# Interface edits in a minibinder against methionine synthase

The starting design is a 63-residue minibinder that lays three β-strands against a mostly helical surface of methionine synthase from Eubacteriales. The target sequence may represent a single domain of the enzyme. All structures and binding effects here are computed rather than measured, and they may be mistaken.

Target: MSEQRNIIIDNIDFSEALRYLGYGNSTPDEKTKEILYNCADQLKSVMEGKYTYKVFDLVDGQVPGINFTLEGKSIANHLKNCEKVIFMCATLSAGVDGLIRKMQIRGMADAMFTDSLASAVIEQVCNKAEDEILEDFKEYEHTWRFGLGYGDFPLTGQKQFLDILDAGRRIGVCVNSGMTLVPTKSVTCIIGLGHNLEVSNVKSCDLCNFREKCTFRKDGKNCGK

Starting design: RRVKFVFLFQDKNGEIDVESLEFETDSDDEEEIEEEFKDELEEFIEEGEEEYGKFLAKKLFNV

A model of the two together, with the target as the first chain:
């Protein structure tokens, strides 16, 4: 009966974490590397990668029979020519939030590095979750992961999205009164499935100039790598 | 409630310096908080670049 899926990340993408820390392609000194490796070990000891998803038919740009509206031009364009949608939620679980708070006591360097490492890891979890889900949809083209709140797609539907996925019970993800996902290293997103999809909707818009405006907020701005 | 911005600077030898500022705000939205304190954050980055080195990143934490 389990509706949750587990993801194990063996090798943290340090290149991605360093990008969150402003290094770009440059390399940190050995002292900084040592801090990063220590933070990564602690992160691995507490993180639990999990995801849940549901697949719906898309009819005239909407999902019939659920209490959720795909609102706005951004998501409508994103799902052009799609026949189905995947609603997905992923998380690193609550232990990561506790670790980062504990790191703040030791000094903000550890907290900052652990936060950046966790942002890289949640992306890796989402990539693996997407691959696992798409094994059942090999005949379809698919869009990149479109996050709630991207473009004019409102964040106000976040609670309904989580309720549809039963994410609170399945993987422990909810939204607080400030519209922030809890645990904070969590993602909500939509993937379209169809044929003859627009190239711009299939290509990942990962880690480009739009990333500066997207700021990797804890409440799920994973529109790709 | 109190929030903390943490700043990462790198000197010419590659060594890092981590500094922070705390503020009080009524907002829970990171973009609103950054806009509310935009001038203070920009000033701190400018002063930090003179004192510590190249600005690399800032991150917001709840206190």
């Amino acid at each position: 009966m389990s509706e949750q899926r587990n993801i194990i990340i063996d090798n943290i993408d340090f290149s991605e974490a360093l990008r969150y820390l402003g290094y770009g392609n440059s390399t940190p000194d050995e002292k900084t590397k040592e801090i990063l490796y220590n933070c990564a070990d602690q992160l691995k000891s507490v993180m639990e990668g999990k995801y849940t998803y549901k697949v719906f038919d898309l009819v005239d740009g909407q999902v019939p029979g659920i209490n959720f509206t795909l609102e706005g031009k951004s998501i409508a364009n994103h799902l052009k020519n799609c026949e189905k949608v995947i609603f997905m939620c992923a998380t690193l679980s609550a232990g990561v939030d506790g670790l980062i708070r504990k790191m703040q006591i030791r000094g903000m360097a550890d907290a900052m590095f652990t936060d950046s490492l966790a942002s890289a890891v949640i992306e890796q979890v989402c990539n693996k979750a997407e691959d696992e889900i798409l094994e059942d949809f090999k005949e379809y083209e698919h869009t990149w992961r479109f996050g709630l709140g991207y473009g004019d797609f409102p964040l106000t539907g976040q609670k309904q999205f989580l309720d549809i996925l039963d994410a609170g019970r399945r993987i422990g993800v909810c939204v607080n009164s400030g519209m922030t996902l809890v645990p904070t290293k969590s993602v909500t997103c939509i993937i379209g499935l169809g044929h003859n999809l627009e190239v711009s909707n299939v290509k990942s818009c990962d880690l480009c100039n739009f990333r500066e405006k997207c700021t990797f907020r804890k409440d799920g701005k994973n529109c790709g790598k | 409630r109190r929030v903390k911005f943490v700043f990462l600077f790198q000197d010419k030898n590659g060594e890092i310096d981590v500094e922070s500022l705390e503020f009080e705000t009524d907002s829970d939205d990171e973009e609103e908080i950054e806009e509310e304190f935009k001038d203070e954050l920009e000033e701190f980055i400018e002063e930090g670049e003179e004192e510590y080195g190249k600005f690399l990143a800032k991150k917001l934490f709840n206190v």

The centre of the interface is hydrophobic. Binder residues V6, L8, I16, V18, A57 and F61 cover a patch formed by target L21, I100, M108, A109, A111, M112 and F113, and binder K4 also leans on M108. Binder K59 forms a salt bridge with target D115. At the margins, binder L56 rests on the target loop at G22 and Y23, and binder D28 meets another target loop at G178. Each mutant is made from, and compared with, the best design so far, called the reference.

## 1. I16Y and K59Q

I16Y enlarges a strand 2 residue that touches target F113, while K59Q neutralises the strand 3 lysine that lies against target M112 and pairs with D115. The mutant is far inferior by the score and is discarded. No reliable binding arrangement emerges. Loss of the salt bridge or crowding by tyrosine could be responsible, but the effects cannot be separated.

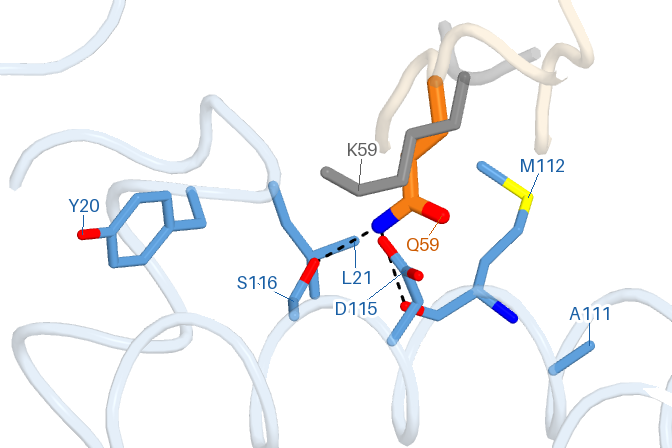
Binder edit K59Q, with the old side chain in gray, the new one in orange, and target residues including M112 and D115 in blue. Here and below, any dashes link polar atoms that lie close in one sampled model; the text goes by what most predictions agree on, which may be fewer bonds.

## 2. L8W and I16L

L8W alters the strand 1 leucine seated among target L21, M112 and F113, and I16L reshapes its neighbour on F113. This mutant is expected to be a much weaker binder, so the reference stands. Its position on the target is uncertain. Tryptophan may be too large for the leucine's site, although I16L could also contribute.

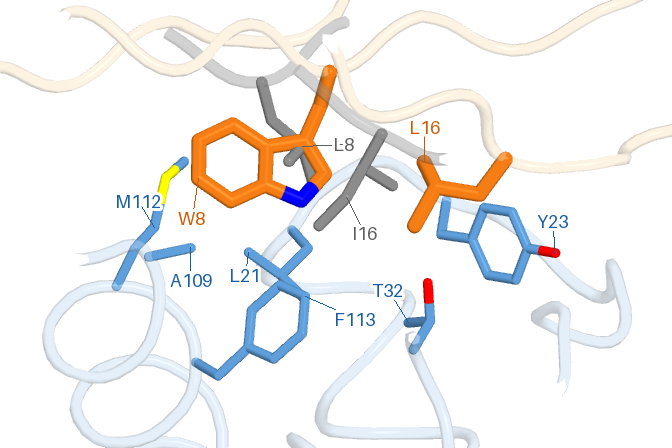
L8W and I16L near target L21, M112 and F113.

## 3. D28E and A57H

D28E lengthens the loop residue touching target G178, and A57H replaces a strand 3 alanine next to target L21. The pair is far superior by the score and becomes the reference.

Binder E28 hydrogen-bonds to target S177 and the backbone of G178. Binder H57 hydrogen-bonds to the backbone of target Y20 while lying against L21 and M112, though binder K59 loses its M112 contact. Both longer side chains seem to reach polar partners that were previously out of range, and either or both may supply the gain.

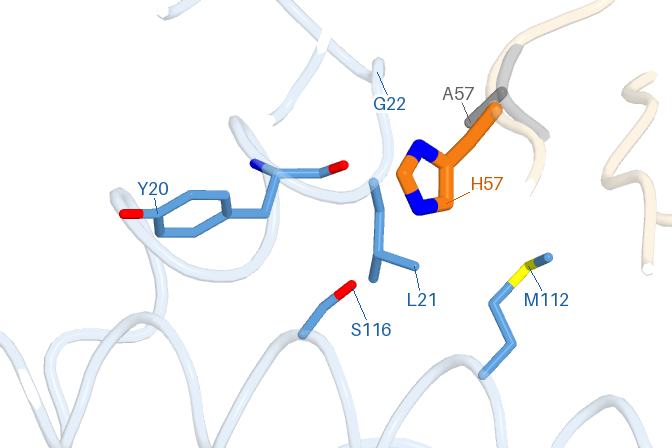
A57H beside target Y20, L21 and M112.

## 4. L8Y and V18W

L8Y and V18W put aromatic rings in the central patch, where binder L8 meets target L21, M112 and F113, and binder V18 meets target M108 and A109. Much weaker binding is expected, and neither edit is kept. The mutant cannot be placed on the target with confidence. As with L8W, added bulk may stop the sheet from settling against the helices, but neither ring is tested alone.

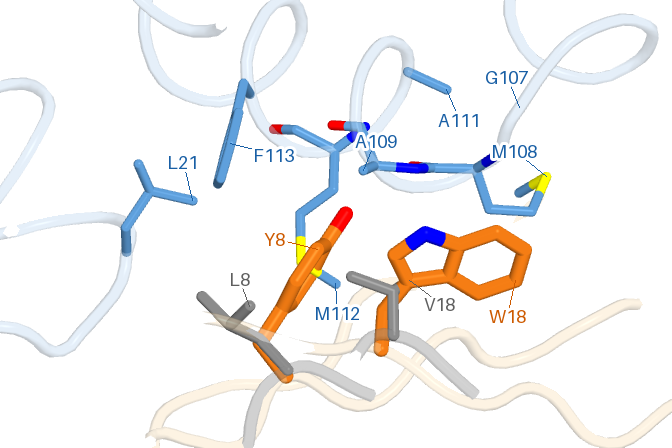
V18W and L8Y, laid onto the earlier design's pose, near target L21, M108, A109 and F113.

## 5. K54T

K54T removes a charge from strand 3 at a position with no lasting target contact. The mutant is level with the reference by the score and is not adopted. Threonine also finds no steady partner, which probably explains the lack of effect.

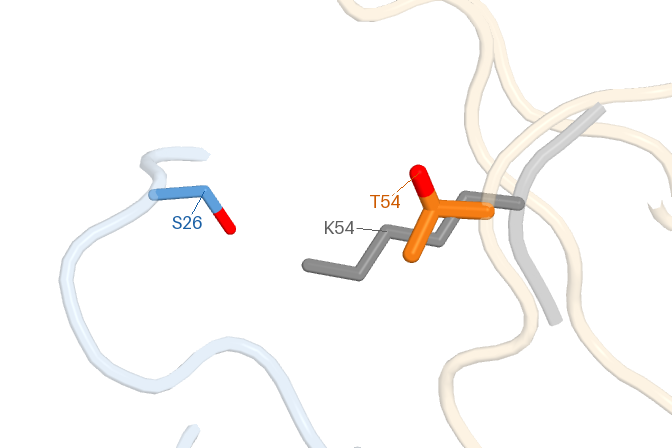
K54T with target S26.

## 6. E31Y and F61L

E31Y changes a helix 1 residue that does not engage the target. F61L shrinks the strand 3 side chain lodged among target I100, Q104, M108 and A111. By the score the mutant is far inferior, and it is dropped.

Binder Y31 remains unengaged, while L61 reaches only target Q104. The loss of the ring's broad hydrophobic contact is the likelier cause, although an indirect effect of E31Y is not excluded.

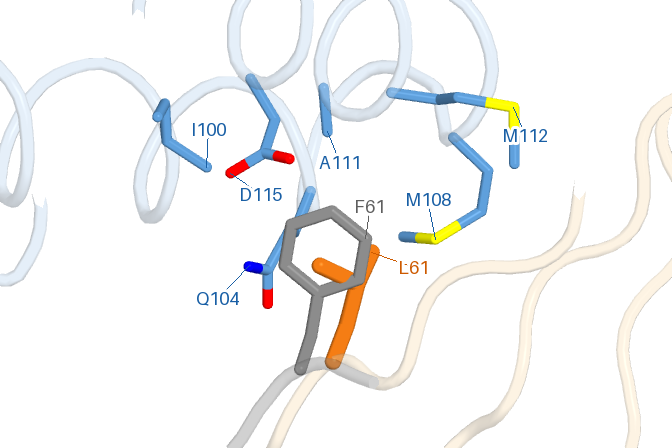
F61L among target I100, Q104, M108 and A111.

## 7. D29S and E30P

D29S and E30P replace acidic residues where the binder's loop enters helix 1, neither of which holds a steady target contact. The mutant is expected to be a stronger binder, and both edits carry forward.

Binder S29 now rests on target G178, and P30 grazes target G178 and T180. Serine often caps a helix and proline suits its first turn, so the pair may steady this junction against the target loop. Removing negative charge could also matter.

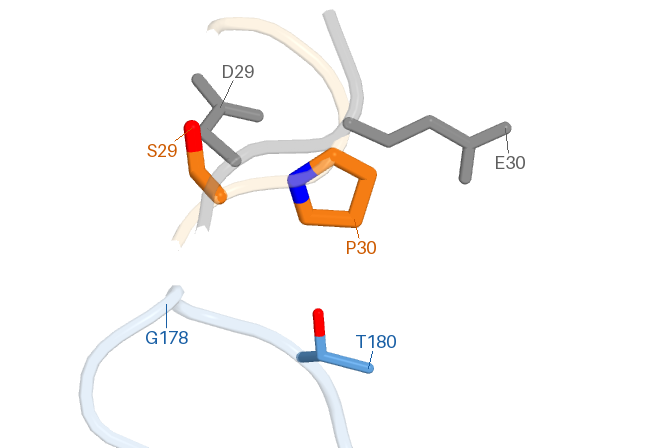
D29S and E30P beside target G178 and T180.

## 8. V6G

V6G removes a strand 1 side chain that contacts target M108 and M112. The result is superior by the score and becomes the reference.

Glycine only skims those methionines, and target M112 gains contact with binder F61 while losing it with L8. Glycine is usually costly in a strand, but here the freed space may let the flexible methionine fit better against the phenylalanine ring.

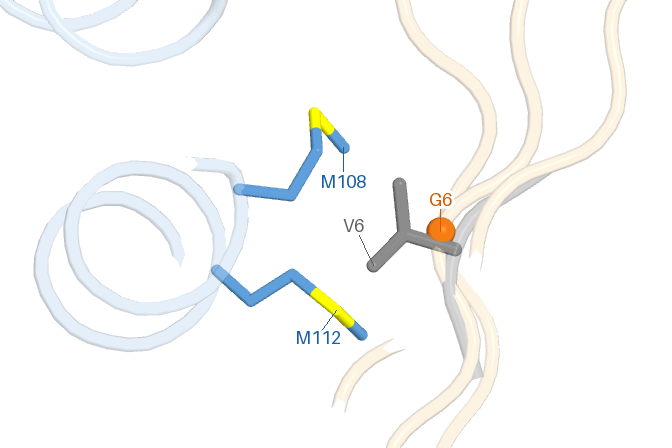
V6G opposite target M108 and M112.

## 9. H57M

H57M replaces the histidine that hydrogen-bonds to the backbone of target Y20 and touches L21, M112 and K218. A weaker binder is expected, so histidine stays. Methionine keeps the contacts with target L21 and M112 but loses K218 and the hydrogen bond. Hydrophobic contact alone appears to serve this position less well.

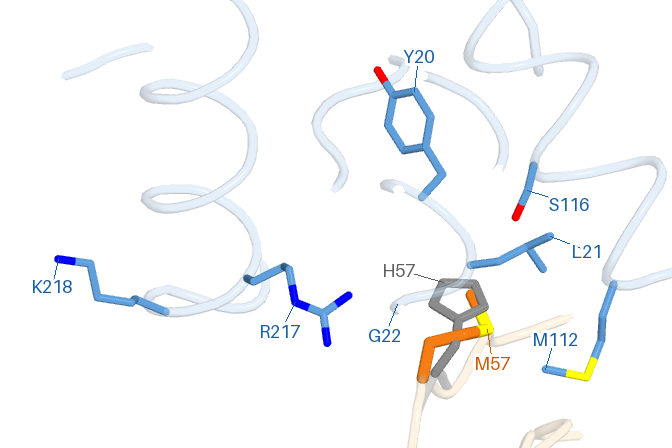
H57M near target Y20, L21, M112 and K218.

## 10. I16A and V18A

I16A and V18A trim strand 2, where binder I16 touches target F113 and V18 touches target M108 and A109. Expected binding is about the same, and the reference is retained.

Binder A18 preserves the valine's partners, whereas A16 only brushes target Y23, T32 and F113. Binder L8 regains target M112, and binder E15 approaches the similarly charged target D29. Either bulk matters little here, or small gains and losses cancel.

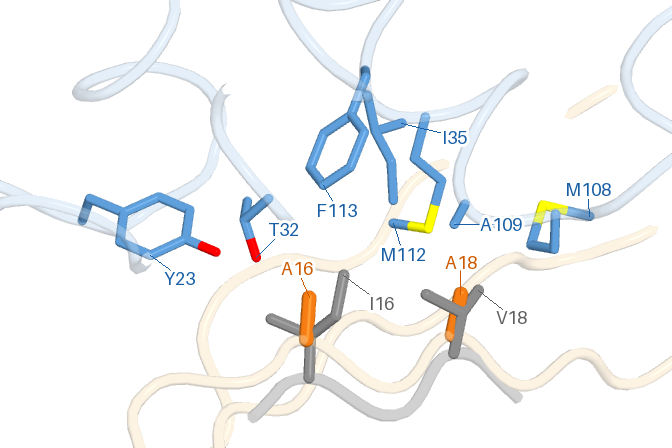
V18A and I16A near target M108, A109 and F113.

## 11. V18A and H57K

V18A shortens the valine on target M108 and A109, and H57K replaces the histidine that engages target Y20, L21, M112 and K218. The score barely distinguishes the mutant from the reference, which remains in place.

Binder A18 holds its contacts, and L8 trades target L21 for M112. Binder K57 keeps the hydrogen bond to the target Y20 backbone and lies along Y20, L21 and M112. With a donor at the end of a hydrocarbon chain, lysine plausibly fills both of the histidine's roles.

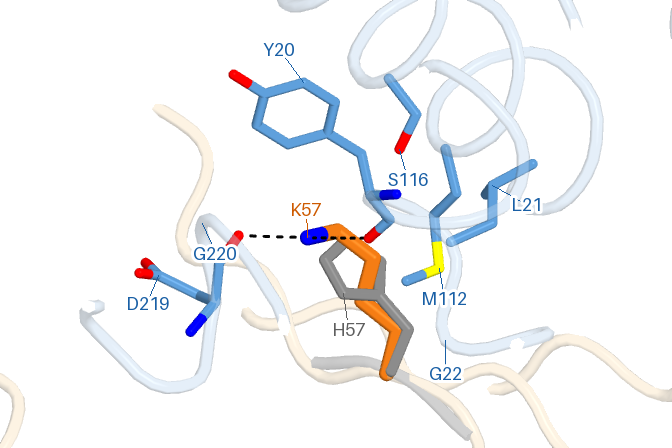
H57K beside target Y20, L21 and M112.

## 12. V18A

V18A alone reduces the side chain facing target M108 and A109. No clear change in binding is predicted, and the edit is not kept. Alanine still reaches both residues, which suggests that a methyl group suffices. Binder L8 again shifts from target L21 to M112, and binder S29 leaves target G178, without evident net cost.

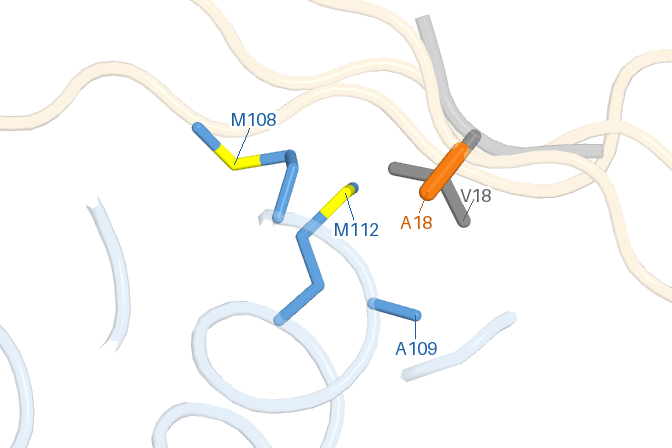
V18A facing target M108, A109 and M112.

## 13. E15L and L56R

E15L replaces a strand 2 glutamate in marginal contact with target D29, and L56R puts a charge where leucine rests on target G22 and Y23. The mutant is inferior by the score and is set aside.

Binder L15 has no stable partner, while R56 hydrogen-bonds to the target G22 backbone and stays against Y23. Binder Q10 and I16 also pick up target Y23 and T32, respectively. These contacts do not explain the decline, and neither edit can be singled out.

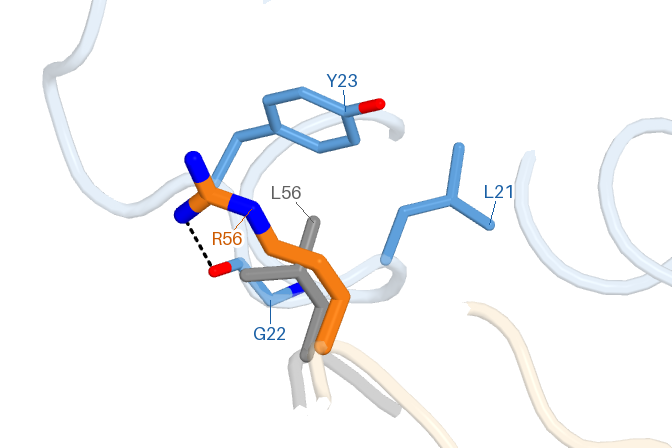
L56R beside target L21, G22 and Y23.

## 14. Q10E

Q10E adds a negative charge to a strand 1 residue that scarcely reaches target Y23. The mutant is comparable by the score, leaving the reference unchanged. Binder E10 sits more fully against target Y23, and L8 recovers target M112, but these contacts apparently add little.

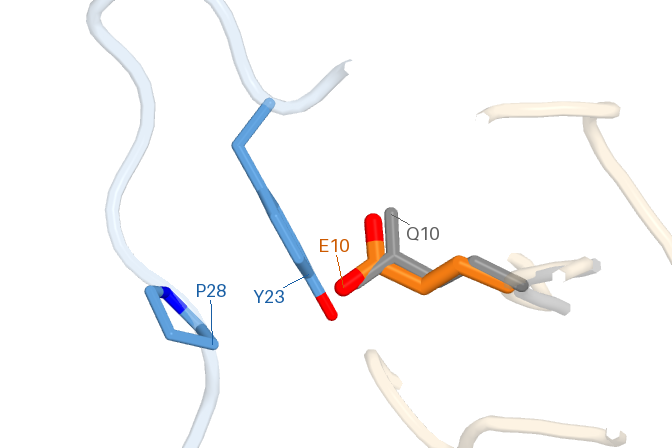
Q10E near target Y23 and P28.

## 15. I16A and K58M

I16A trims the isoleucine on target F113, and K58M replaces a strand 3 lysine that grazes target M112. The mutant is expected to bind about as well as the reference and is not carried forward.

Binder A16 lightly touches target Y23, T32 and F113, and M58 remains marginal at target M112. Binder L8 and Q10 gain target Y23, while binder E15 again nears the acidic target D29. A large side chain at position 16 once more seems dispensable.

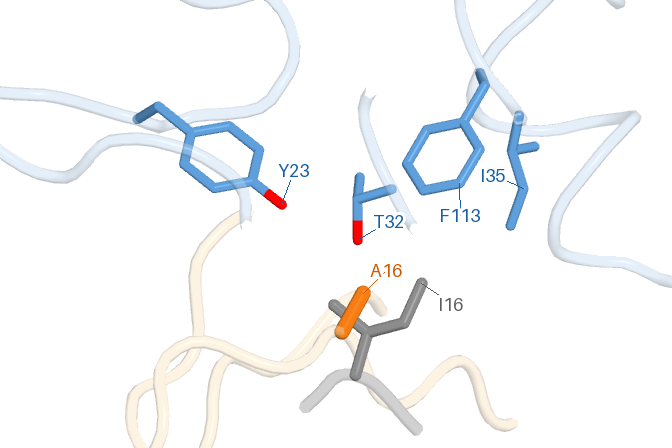
I16A near target Y23, T32, I35 and F113.

## 16. P30V and H57N

P30V replaces the proline that skims target G178 and T180. H57N shortens the residue bonded to the target Y20 backbone and touching L21, M112 and K218. This combination is expected to be a weaker binder and is rejected.

Binder N57 retains the hydrogen bond and target L21 but loses M112 and K218. Binder V30 makes no steady contact, and S29 leaves target G178. Binder L8 and K59 take up target M112, and K59 moves away from target K185. Reduced packing at position 57, a looser helix junction, or both could account for the result.

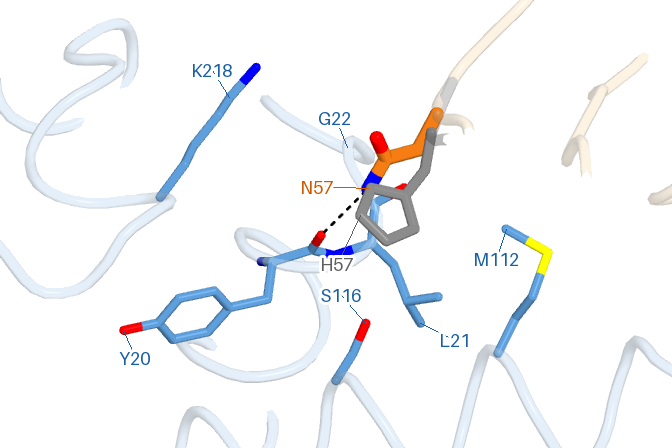
H57N near target Y20, L21, M112 and K218.

## 17. S29T

S29T adds a methyl group to the binder loop serine lying against target G178. By the score little changes, and serine is retained. Threonine makes the same contact and can also cap a helix, so the two are probably interchangeable here.

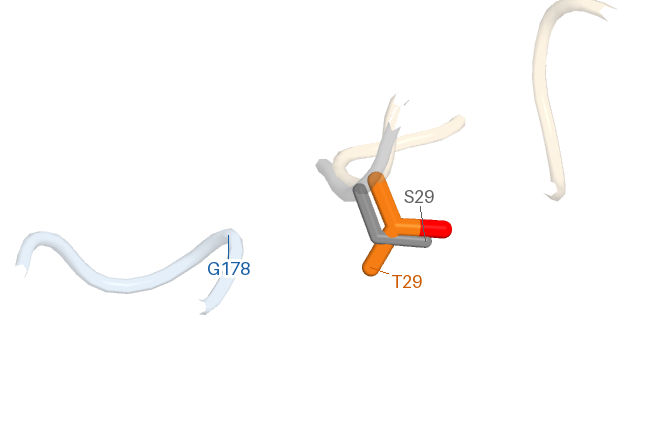
S29T beside target G178.

## 18. G14K

G14K adds a long, basic side chain to strand 2, where glycine just reaches target D29 and T32. Predicted binding is essentially unchanged, and the reference stands. Binder K14 hydrogen-bonds to the target T27 backbone and contacts D29 without forming a salt bridge. The cost of ordering and desolvating a lysine may offset these peripheral interactions.

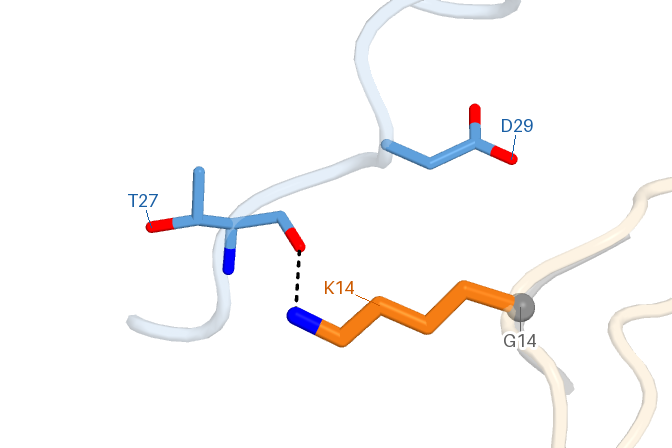
G14K near target T27 and D29.

## Final design

The best design is mutant 8, which carries V6G, D28E, D29S, E30P and A57H. It is far superior to the starting design by the score, and its interface is predicted with confidence.

Final design: RRVKFGFLFQDKNGEIDVESLEFETDSESPEEIEEEFKDELEEFIEEGEEEYGKFLHKKLFNV

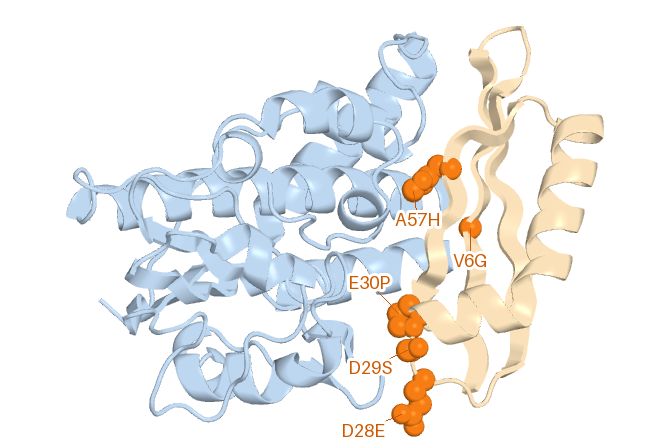
The final complex, with the target in pale blue, the binder in pale orange, and side chains that differ from the start as orange spheres.

## What the target wants from a binder

The predictions favor a sheet that fits closely over the target's hydrophobic helices. Binder F61 supplies an aromatic ring against target I100, Q104, M108, A111 and M112, and L8 supplies a medium aliphatic side chain against target L21 and F113. Nearby, small residues do well: glycine is preferred to valine at binder position 6, and alanine is tolerated at 16 and 18.

Around this patch, the favored designs make specific polar contacts. Binder position 57 suits a side chain that both hydrogen-bonds to the target Y20 backbone and reaches L21 and M112, as histidine and lysine do. Binder K59 forms salt bridges with target D115 and D219, although its contribution is never isolated. Against target S177 and G178, the preferred binder combination is glutamate at 28, serine or threonine at 29, and proline at 30.

The predictions argue against methionine at binder position 57. On the less direct evidence of paired edits, they also disfavor large aromatics at 8, 16 and 18, a smaller residue at 61, loss of the charge at 59, P30V with H57N, and E15L with L56R. Extra contacts at the rim, from binder positions 10 and 14, bring no predicted gain.